The target is a cyclic nucleotide-binding domain-containing protein from Myxococcota, and the binder is an 83-residue miniprotein.

Target sequence: MARPPTPKLTPEHLADIGLFGGLSRATLETLAASLPTTRIEAGEMVVEEGDLSTQMFVVVAGELEVIKKGESGGDVRVAVLGPGDWFGEMSIIDVQPRSASVRAVAPTLVLSVTAEHVESLLYRRDMKDYALFVMNIARELSRRLRVADGILAQFYAALSTRYGSGPRQR

Starting design: GAAFREAHMAEMRRAIARVLLSGNVSDEEVLFRPFLRHFRAIADDEGIDISDAELARLVRRLVRRILRALAGADPDEPDPDDQ

Co-folded model of the target and the binder:
Amino acid sequence: MARPPTPKLTPEHLADIGLFGGLSRATLETLAASLPTTRIEAGEMVVEEGDLSTQMFVVVAGELEVIKKGESGGDVRVAVLGPGDWFGEMSIIDVQPRSASVRAVAPTLVLSVTAEHVESLLYRRDMKDYALFVMNIARELSRRLRVADGILAQFYAALSTRYGSGPRQR
Amino acid sequence: GAAFREAHMAEMRRAIARVLLSGNVSDEEVLFRPFLRHFRAIADDEGIDISDAELARLVRRLVRRILRALAGADPDEPDPDDQ
């Protein structure tokens, strides 16, 4: 059997993505039927810096890179996103221009979620699942902040230990 | 002392939170310049013996790790500038 084609999204696929964690079967079925998927070829942009788009994306398969123009004019990779990762959620919560471009490293399948999808498929249909969706985003943002705070604290500790020359030496 | 350091750390934490909430997790310079100033001040106050060049190198790596974490990615992925 040849390599399988890009699979269609199912409610089971969505259930495994943290963004959709805990949502009812009925809601997952609605989202699977309604949310668009897009194949992005390697090297193609998903979003460009400065765009005013109001949608977020979930990586279903493949690999994306977040890039920014460096001072030398070349692209600088900021981060890599793989299956289950998402980005652009702040565009749904608080409309702002994209601060970076996102480009596919390999053939990638993304699922897109617009503010209208959230309103029509969650808020107006099932307020409980809307609340869970928002809570899943809040939990992820909280996790990212905790990781970043830890990195900052570890940096200070390492700096002090490795380069410290104050009273500890005397 | 500790109060001086904690004030600078608090400013950096606020900057991190602002970047997270803006969704602008790719603009290295938003964090790099303030973090370099804060850590230079902390280092001078605490007698941490590090050159400006070495501190800048370490702070840039720190900022890249933080931005990766805020983007939801692995903060420990290899730094492109080191490859």
């Amino acid at each position: 059997m040849a390599r399988p084609p890009t699979p269609k999204l199912t409610p089971e696929h969505l259930a495994d993505i943290g963004l959709f964690g805990g949502l009812s079967r009925a809601t997952l079925e609605t989202l699977a039927a309604s949310l668009p998927t897009t194949r992005i070829e390697a090297g193609e942009m998903v979003v460009e810096e400065g765009d005013l788009s109001t949608q977020m994306f979930v990586v279903v398969a493949g690999e994306l890179e977040v890039i920014k123009k460096g001072e030398s004019g070349g692209d600088v990779r900021v981060a890599v996103l793989g299956p289950g990762d998402w980005f652009g959620e702040m565009s749904i919560i608080d409309v702002q221009p994209r601060s970076a471009s996102v480009r596919a490293v390999a053939p990638t399948l993304v699922l897109s979620v617009t503010a209208e999808h959230v309103e029509s498929l969650l808020y107006r249909r099932d307020m409980k699942d809307y609340a869970l969706f928002v809570m899943n985003i809040a939990r992820e943002l909280s996790r990212r902040l905790r990781v970043a705070d830890g990195i900052l604290a570890q940096f200070y500790a390492a700096l002090s230990t490795r380069y410290g020359s104050g009273p500890r030496q005397r | 002392g500790a109060a001086f350091r904690e004030a600078h750390m608090a400013e950096m934490r606020r900057a991190i939170a602002r970047v997270l909430l803006s969704g602008n997790v790719s603009d290295e310079e938003v964090l790099f310049r303030p973090f370099l100033r804060h850590f230079r001040a902390i280092a001078d106050d605490e007698g941490i013996d590090i050159s400006d060049a070495e501190l800048a190198r370490l702070v840039r790596r720190l900022v890249r790790r933080i931005l990766r974490a805020l983007a939801g990615a692995d903060p420990d992925e290899p730094d492109p500038d080191d490859q």

Everything said here about structure or binding comes from computation; none of it has been measured in a laboratory.

What happens when Glu46, near the end of the binder's second helix, is shortened by the change Glu46 to Asp? The result is about as good a predicted binder as the parent sequence, which stays as it was. Glu46 hydrogen-bonds to the target's Tyr156 and also packs against it. Asp46 keeps the hydrogen bond but loses the packing. The two side chains share a negative charge and differ only in length, which may be why so little changes.

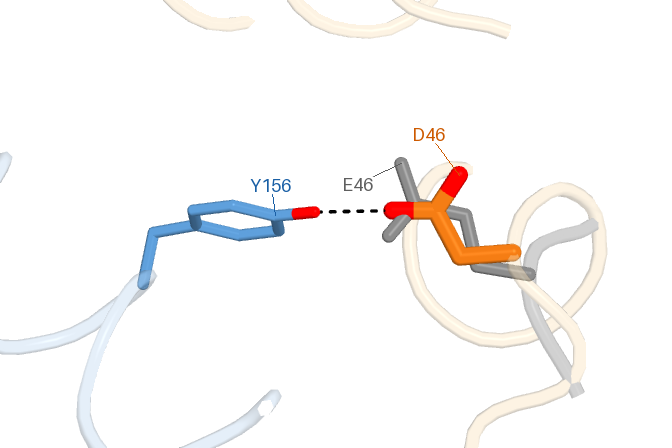
Glu46 to Asp beside the target's Tyr156, with the old side chain in gray, the new one in orange and the target in blue. Here and below, any dashes link polar atoms that lie close in one sampled model; a bond that most other predictions lack is treated as absent in the text.

What does a charged side chain do in the loop between helices 1 and 2, with the change Asn24 to Glu? Again the design is neither a better nor a poorer predicted binder, and the parent sequence is kept. Asn24 rests against the target's Ser99, in a loop; Glu24 only grazes it. One small contact fades, and the prediction seems not to depend on it.

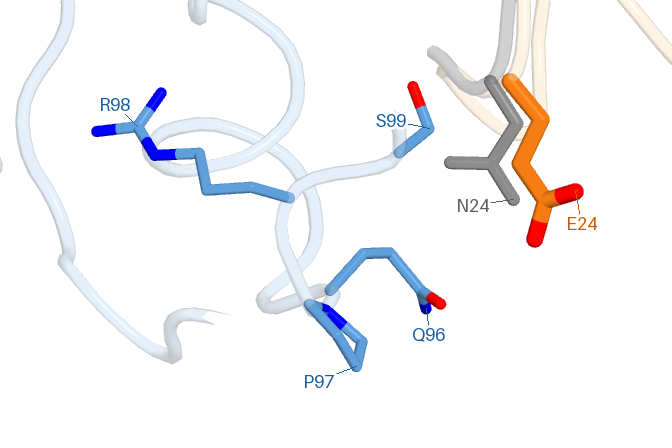
Asn24 to Glu, near the target's Gln96, Pro97, Arg98 and Ser99.

Can the end of helix 3 take an aromatic ring, with the change Leu70 to Tyr? This is a far poorer predicted binder, so Leu70 stays. In the parent sequence, Leu70 lies against the target's Ala148, and its backbone hydrogen-bonds to the target's Arg144. Tyr70 keeps that backbone bond and packs against the target's Leu141 and Arg144 instead. Elsewhere, binder residues Leu20, Asn24 and Ser26 each lose a contact, though Arg64 gains a salt bridge to the target's Glu71. The bulkier ring probably fits poorly here.

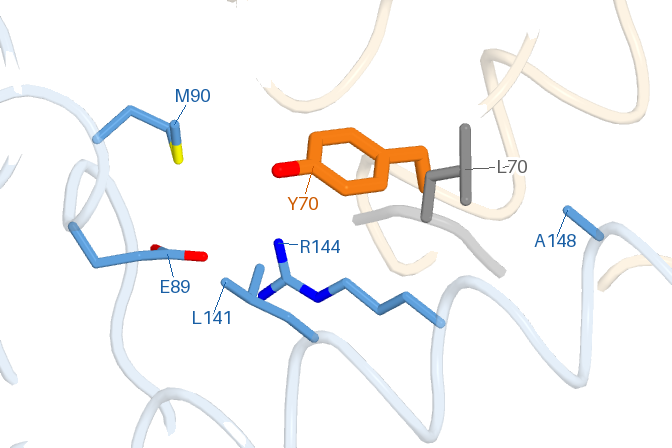
Leu70 to Tyr, with the target's Glu89, Met90, Leu141, Arg144 and Ala148.

What if the start of helix 2 swaps a small acid for a large aromatic, with the change Asp27 to Tyr? It is a better predicted binder, and Tyr27 enters the parent sequence. Asp27 touches only the target's Lys68, whereas Tyr27 covers Lys68, Gly70 and Val76. Nearby, the backbone of the binder's Gly23 gains a hydrogen bond to the target's Gln96, while Asn24 and Ser26 lose their contacts with Ser99 and Lys68. The likely benefit is the ring's larger surface, which can lie over both the lysine's carbon chain and the valine.

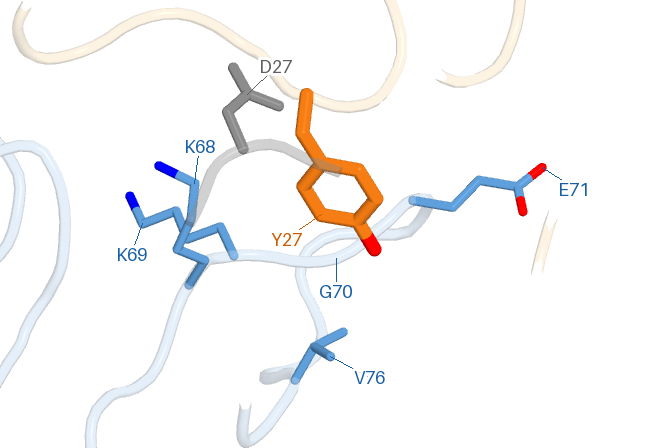
Asp27 to Tyr, facing the target's Lys68, Lys69, Gly70, Glu71 and Val76.

What if loop position 24 has no side chain at all, with the change Asn24 to Gly? This too is a better predicted binder, and Gly24 is carried forward. With Tyr27 in place, Asn24 packs against the target's Gly50; Gly24 merely brushes Pro97, Arg98 and Ser99. The binder's Leu67 also loses its contact with the target's Val78. Since contacts are lost rather than gained, they don't explain the improvement. Glycine's flexibility may let the loop settle more easily, but that is a guess.

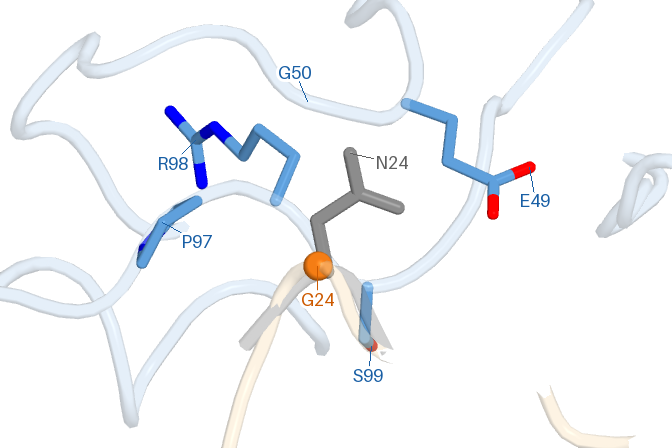
Asn24 to Gly, near the target's Glu49, Gly50, Pro97, Arg98 and Ser99.

Does position 27 still need its ring once Gly24 is present? The change Tyr27 to Asp tests this, and gives a poorer predicted binder; Tyr27 stays. The tyrosine packs against the target's Lys68 and Gly70, while the aspartate only skims Lys68, Lys69 and Gly70. Aspartate's charge is opposite to that of the two lysines, yet this doesn't make up for the loss. Surface coverage appears to count for more here than charge.

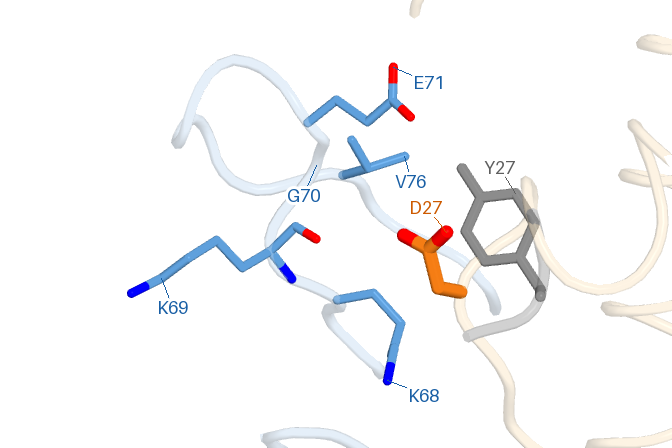
Tyr27 to Asp, with the target's Lys68, Lys69, Gly70, Glu71 and Val76.

Does the shorter acid fare differently in this newer background, with the change Glu46 to Asp tried again? No: it is an equally good predicted binder, and the parent sequence keeps Glu46. As before, the hydrogen bond to the target's Tyr156 survives and the packing against it goes. Tyr27 and Leu67 of the binder pick up contacts with the target's Val76 and Val78, without a visible effect on the prediction. An acid of either length seems to serve.

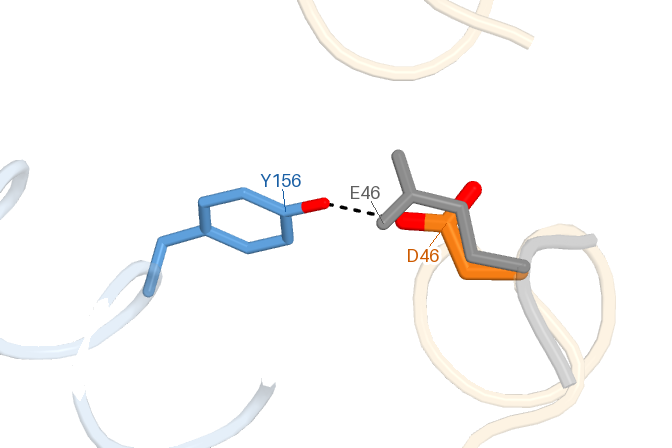
Glu46 to Asp in the newer background, with the target's Tyr156.

Is there room for a larger greasy side chain on helix 3, with the change Ala69 to Leu? The design becomes a poorer predicted binder, and Ala69 stays. Alanine nestles against the target's Val147 and Ala148, both on a helix. Leucine keeps Val147 but loses Ala148, and the binder's Leu62 lets go of the target's Ile151. Greasiness is not the problem, since both residues are nonpolar; the extra bulk probably is.

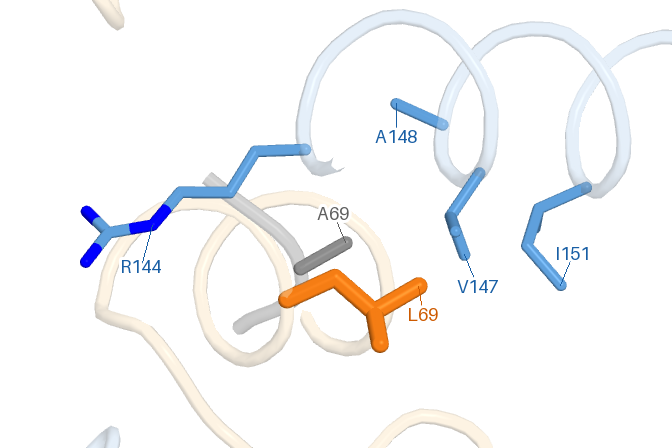
Ala69 to Leu, with the target's Arg144, Val147, Ala148 and Ile151.

What does a negative charge do two residues further along, with the change Ala71 to Asp? It makes a poorer predicted binder, so Ala71 is retained. Alanine lightly touches the target's Val78, Ala79, Leu81 and Arg144. Aspartate reaches the same four, equally lightly, plus Val66. Most of those neighbors are nonpolar, and a charge is likely to be unwelcome among them, even with Arg144 close by.

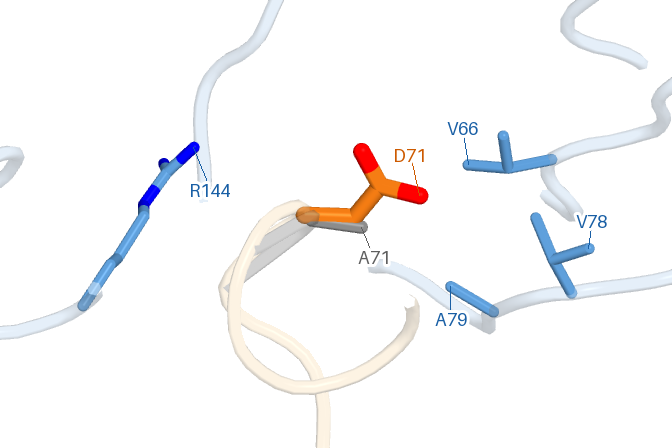
Ala71 to Asp, with the target's Val66, Val78, Ala79 and Arg144.

How does the loop after helix 3 respond to the change Ala73 to Gly? It yields a better predicted binder, and Gly73 joins the parent sequence. Ala73 has no lasting contact with the target, and Gly73 just grazes Val78 and Ala79. The clearer gains are distant: the binder's Tyr27 now hydrogen-bonds to the backbone of the target's Gly74 and reaches Val76, and the backbone of Val25 bonds to Lys68. Whether the glycine causes those gains can't be told from the contacts.

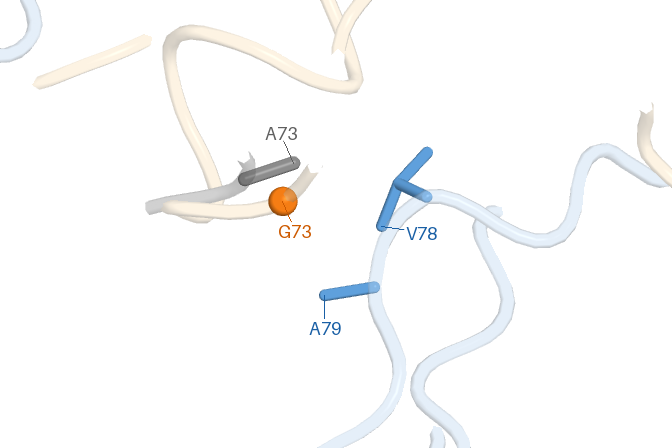
Ala73 to Gly, with the target's Val78 and Ala79.

Would a smaller aromatic ring do at position 27, with the change Tyr27 to His? The outcome is a poorer predicted binder, and Tyr27 remains. Tyrosine spans the target's Lys68, Lys69, Gly70 and Val76 and bonds to the backbone of Gly74. Histidine holds on to the two lysines and bonds to the backbone of Lys69, but gives up Gly70, Val76 and Gly74. Its smaller ring probably covers too little.

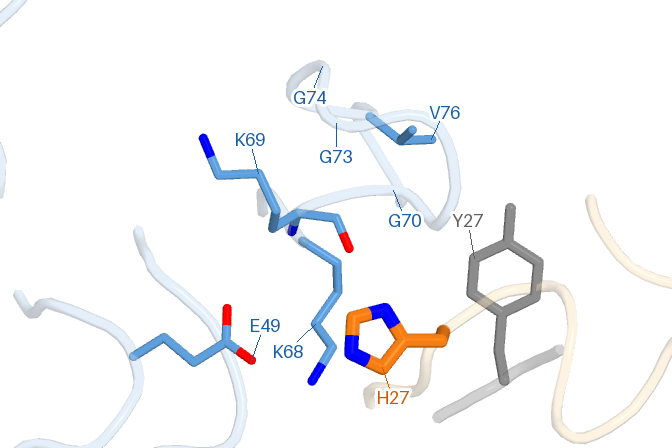
Tyr27 to His, with the target's Glu49, Lys68, Lys69, Gly70, Gly73, Gly74 and Val76.

How much does one methylene group matter on helix 3, with the change Ile66 to Val? Enough to give a poorer predicted binder, so Ile66 stays. Isoleucine packs against the target's Ile151, on a helix; valine only brushes Ile151 and Ala148. The binder's Tyr27 also loses its contacts with the target's Lys69 and Gly70. The shorter side chain likely fills the space at Ile151 less well.

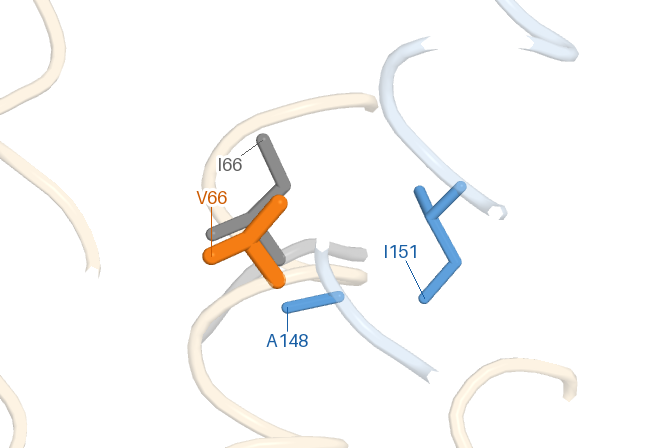
Ile66 to Val, with the target's Ala148 and Ile151.

Can helix 1 gain from a larger side chain that also forms hydrogen bonds, with the change Ile16 to Tyr? It is a far poorer predicted binder, and Ile16 is kept. Isoleucine touches only the target's Leu152. Tyrosine packs against Leu145, Ala148, Asp149 and Leu152, and hydrogen-bonds to Asp149's side chain and backbone. Those local gains don't explain the drop. Across the interface, though, Val25 loses its bond to Lys68 and Tyr27 its bond to Gly74, so the larger residue may disturb the binder's placement.

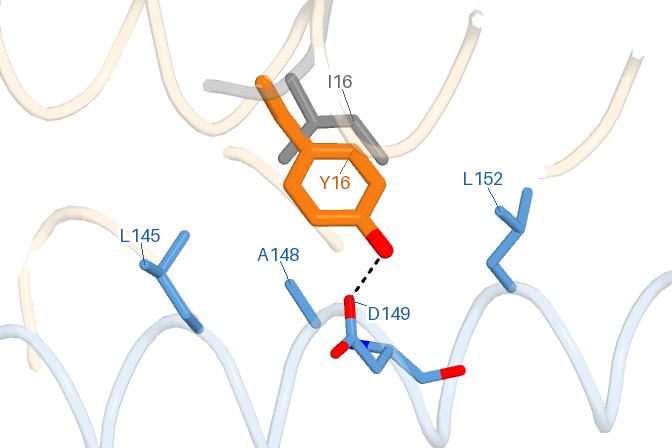
Ile16 to Tyr, with the target's Leu145, Ala148, Asp149 and Leu152.

With Gly73 now in place, what does the change Tyr27 to Asp do? This time it is a far poorer predicted binder, and Tyr27 stays. All of the tyrosine's contacts vanish, leaving Asp27 near the target's Glu71, which carries the same charge. The backbone bonds from the binder's Gly23 and Val25 to the target's Gln96 and Lys68 go too. Losing the ring's broad surface is the likeliest reason.

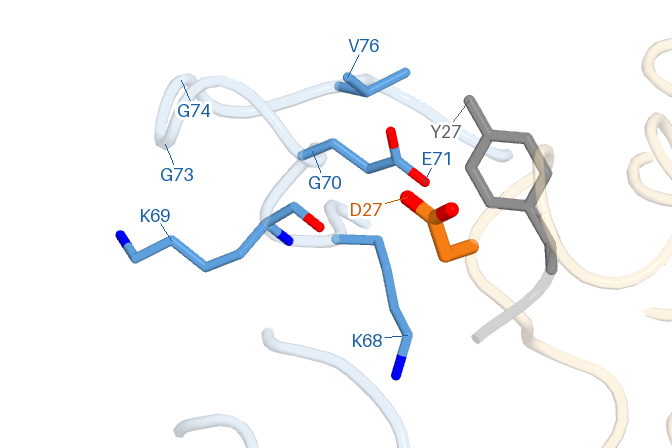
Tyr27 to Asp in the newer background, with the target's Lys68, Lys69, Gly70, Glu71, Gly73, Gly74 and Val76.

Does the binder's tail matter, with the change Asp82 to Gly? Hardly: the predicted binder is about as good as before, and the parent sequence is unchanged. Neither residue has a lasting contact with the target, which fits the flat result.

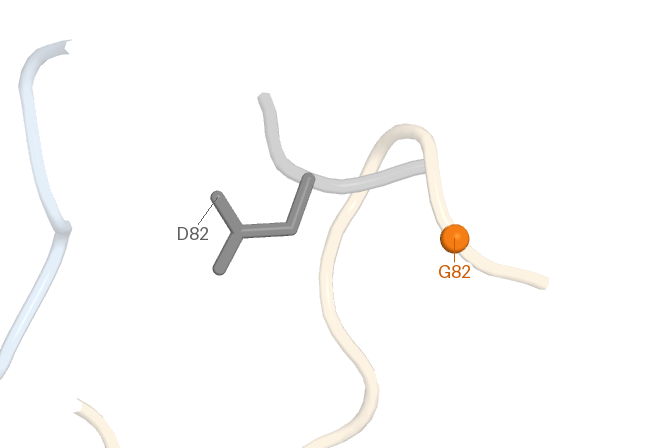
Asp82 to Gly, with the old binder laid onto the new pose and no target residue near enough to draw.

Can the tail be put to work, with the change Asp81 to Tyr? The design is no better and no poorer as a predicted binder, so Asp81 remains. Aspartate only grazes the target's Asp75. Tyrosine hydrogen-bonds to Glu65 and Arg103 and packs against Ile67, Asp75 and Arg77. The contacts don't explain why this brings no gain.

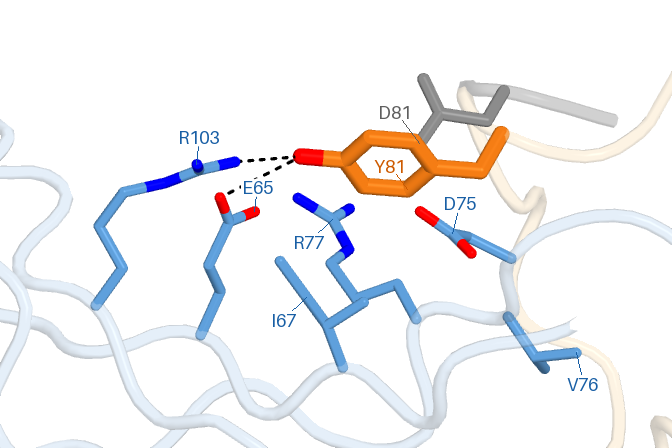
Asp81 to Tyr, with the target's Glu65, Ile67, Asp75, Val76, Arg77 and Arg103.

Does it matter which positive residue sits near the start of helix 1, with the change Arg5 to Lys? Apparently not: the two are equally good predicted binders, and Arg5 stays. Arginine hydrogen-bonds to the target's Tyr156 and packs against it, while lysine keeps only the packing. That shared contact may be enough.

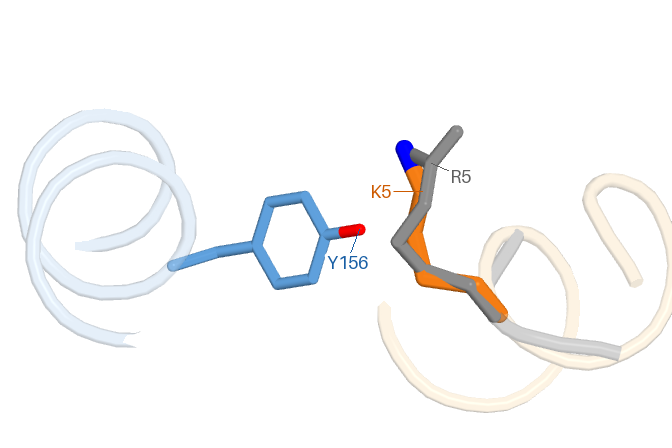
Arg5 to Lys, with the target's Tyr156.

The best design overall is therefore the start plus three changes, Asp27 to Tyr, Asn24 to Gly and Ala73 to Gly, and it is a far better predicted binder than the start.

Final design: GAAFREAHMAEMRRAIARVLLSGGVSYEEVLFRPFLRHFRAIADDEGIDISDAELARLVRRLVRRILRALAGGDPDEPDPDDQ

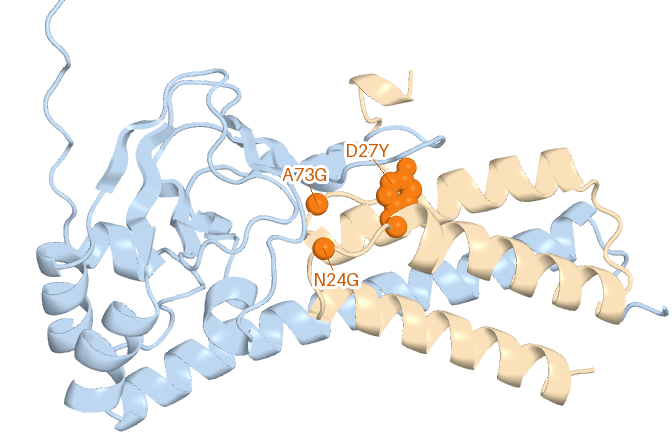
The whole final complex, with the target in pale blue, the binder in pale orange and the changed side chains as orange spheres.

What does this target want from a binder? The predictions favor a broad aromatic side chain at position 27, lying over the target's Lys68, Gly70 and Val76. Tyrosine does best there, histidine falls short, and aspartate loses both times it replaces the ring. Along the target's helix from Leu141 to Tyr156, they favor nonpolar side chains of closely matched size: isoleucine at 16 and 66, alanine at 69 and leucine at 70. Extra bulk is predicted to hurt at 16, 69 and 70, and trimming hurts at 66. Position 71 should stay small and uncharged. Glycine helps in the loops at 24 and 73, though the contacts don't show why. Around the target's Tyr156, there is more freedom: either acid serves at 46, and either arginine or lysine at 5. The tail changes at 81 and 82 bring nothing, and the new contacts at 81 are a reminder that more contacts need not mean a better predicted binder.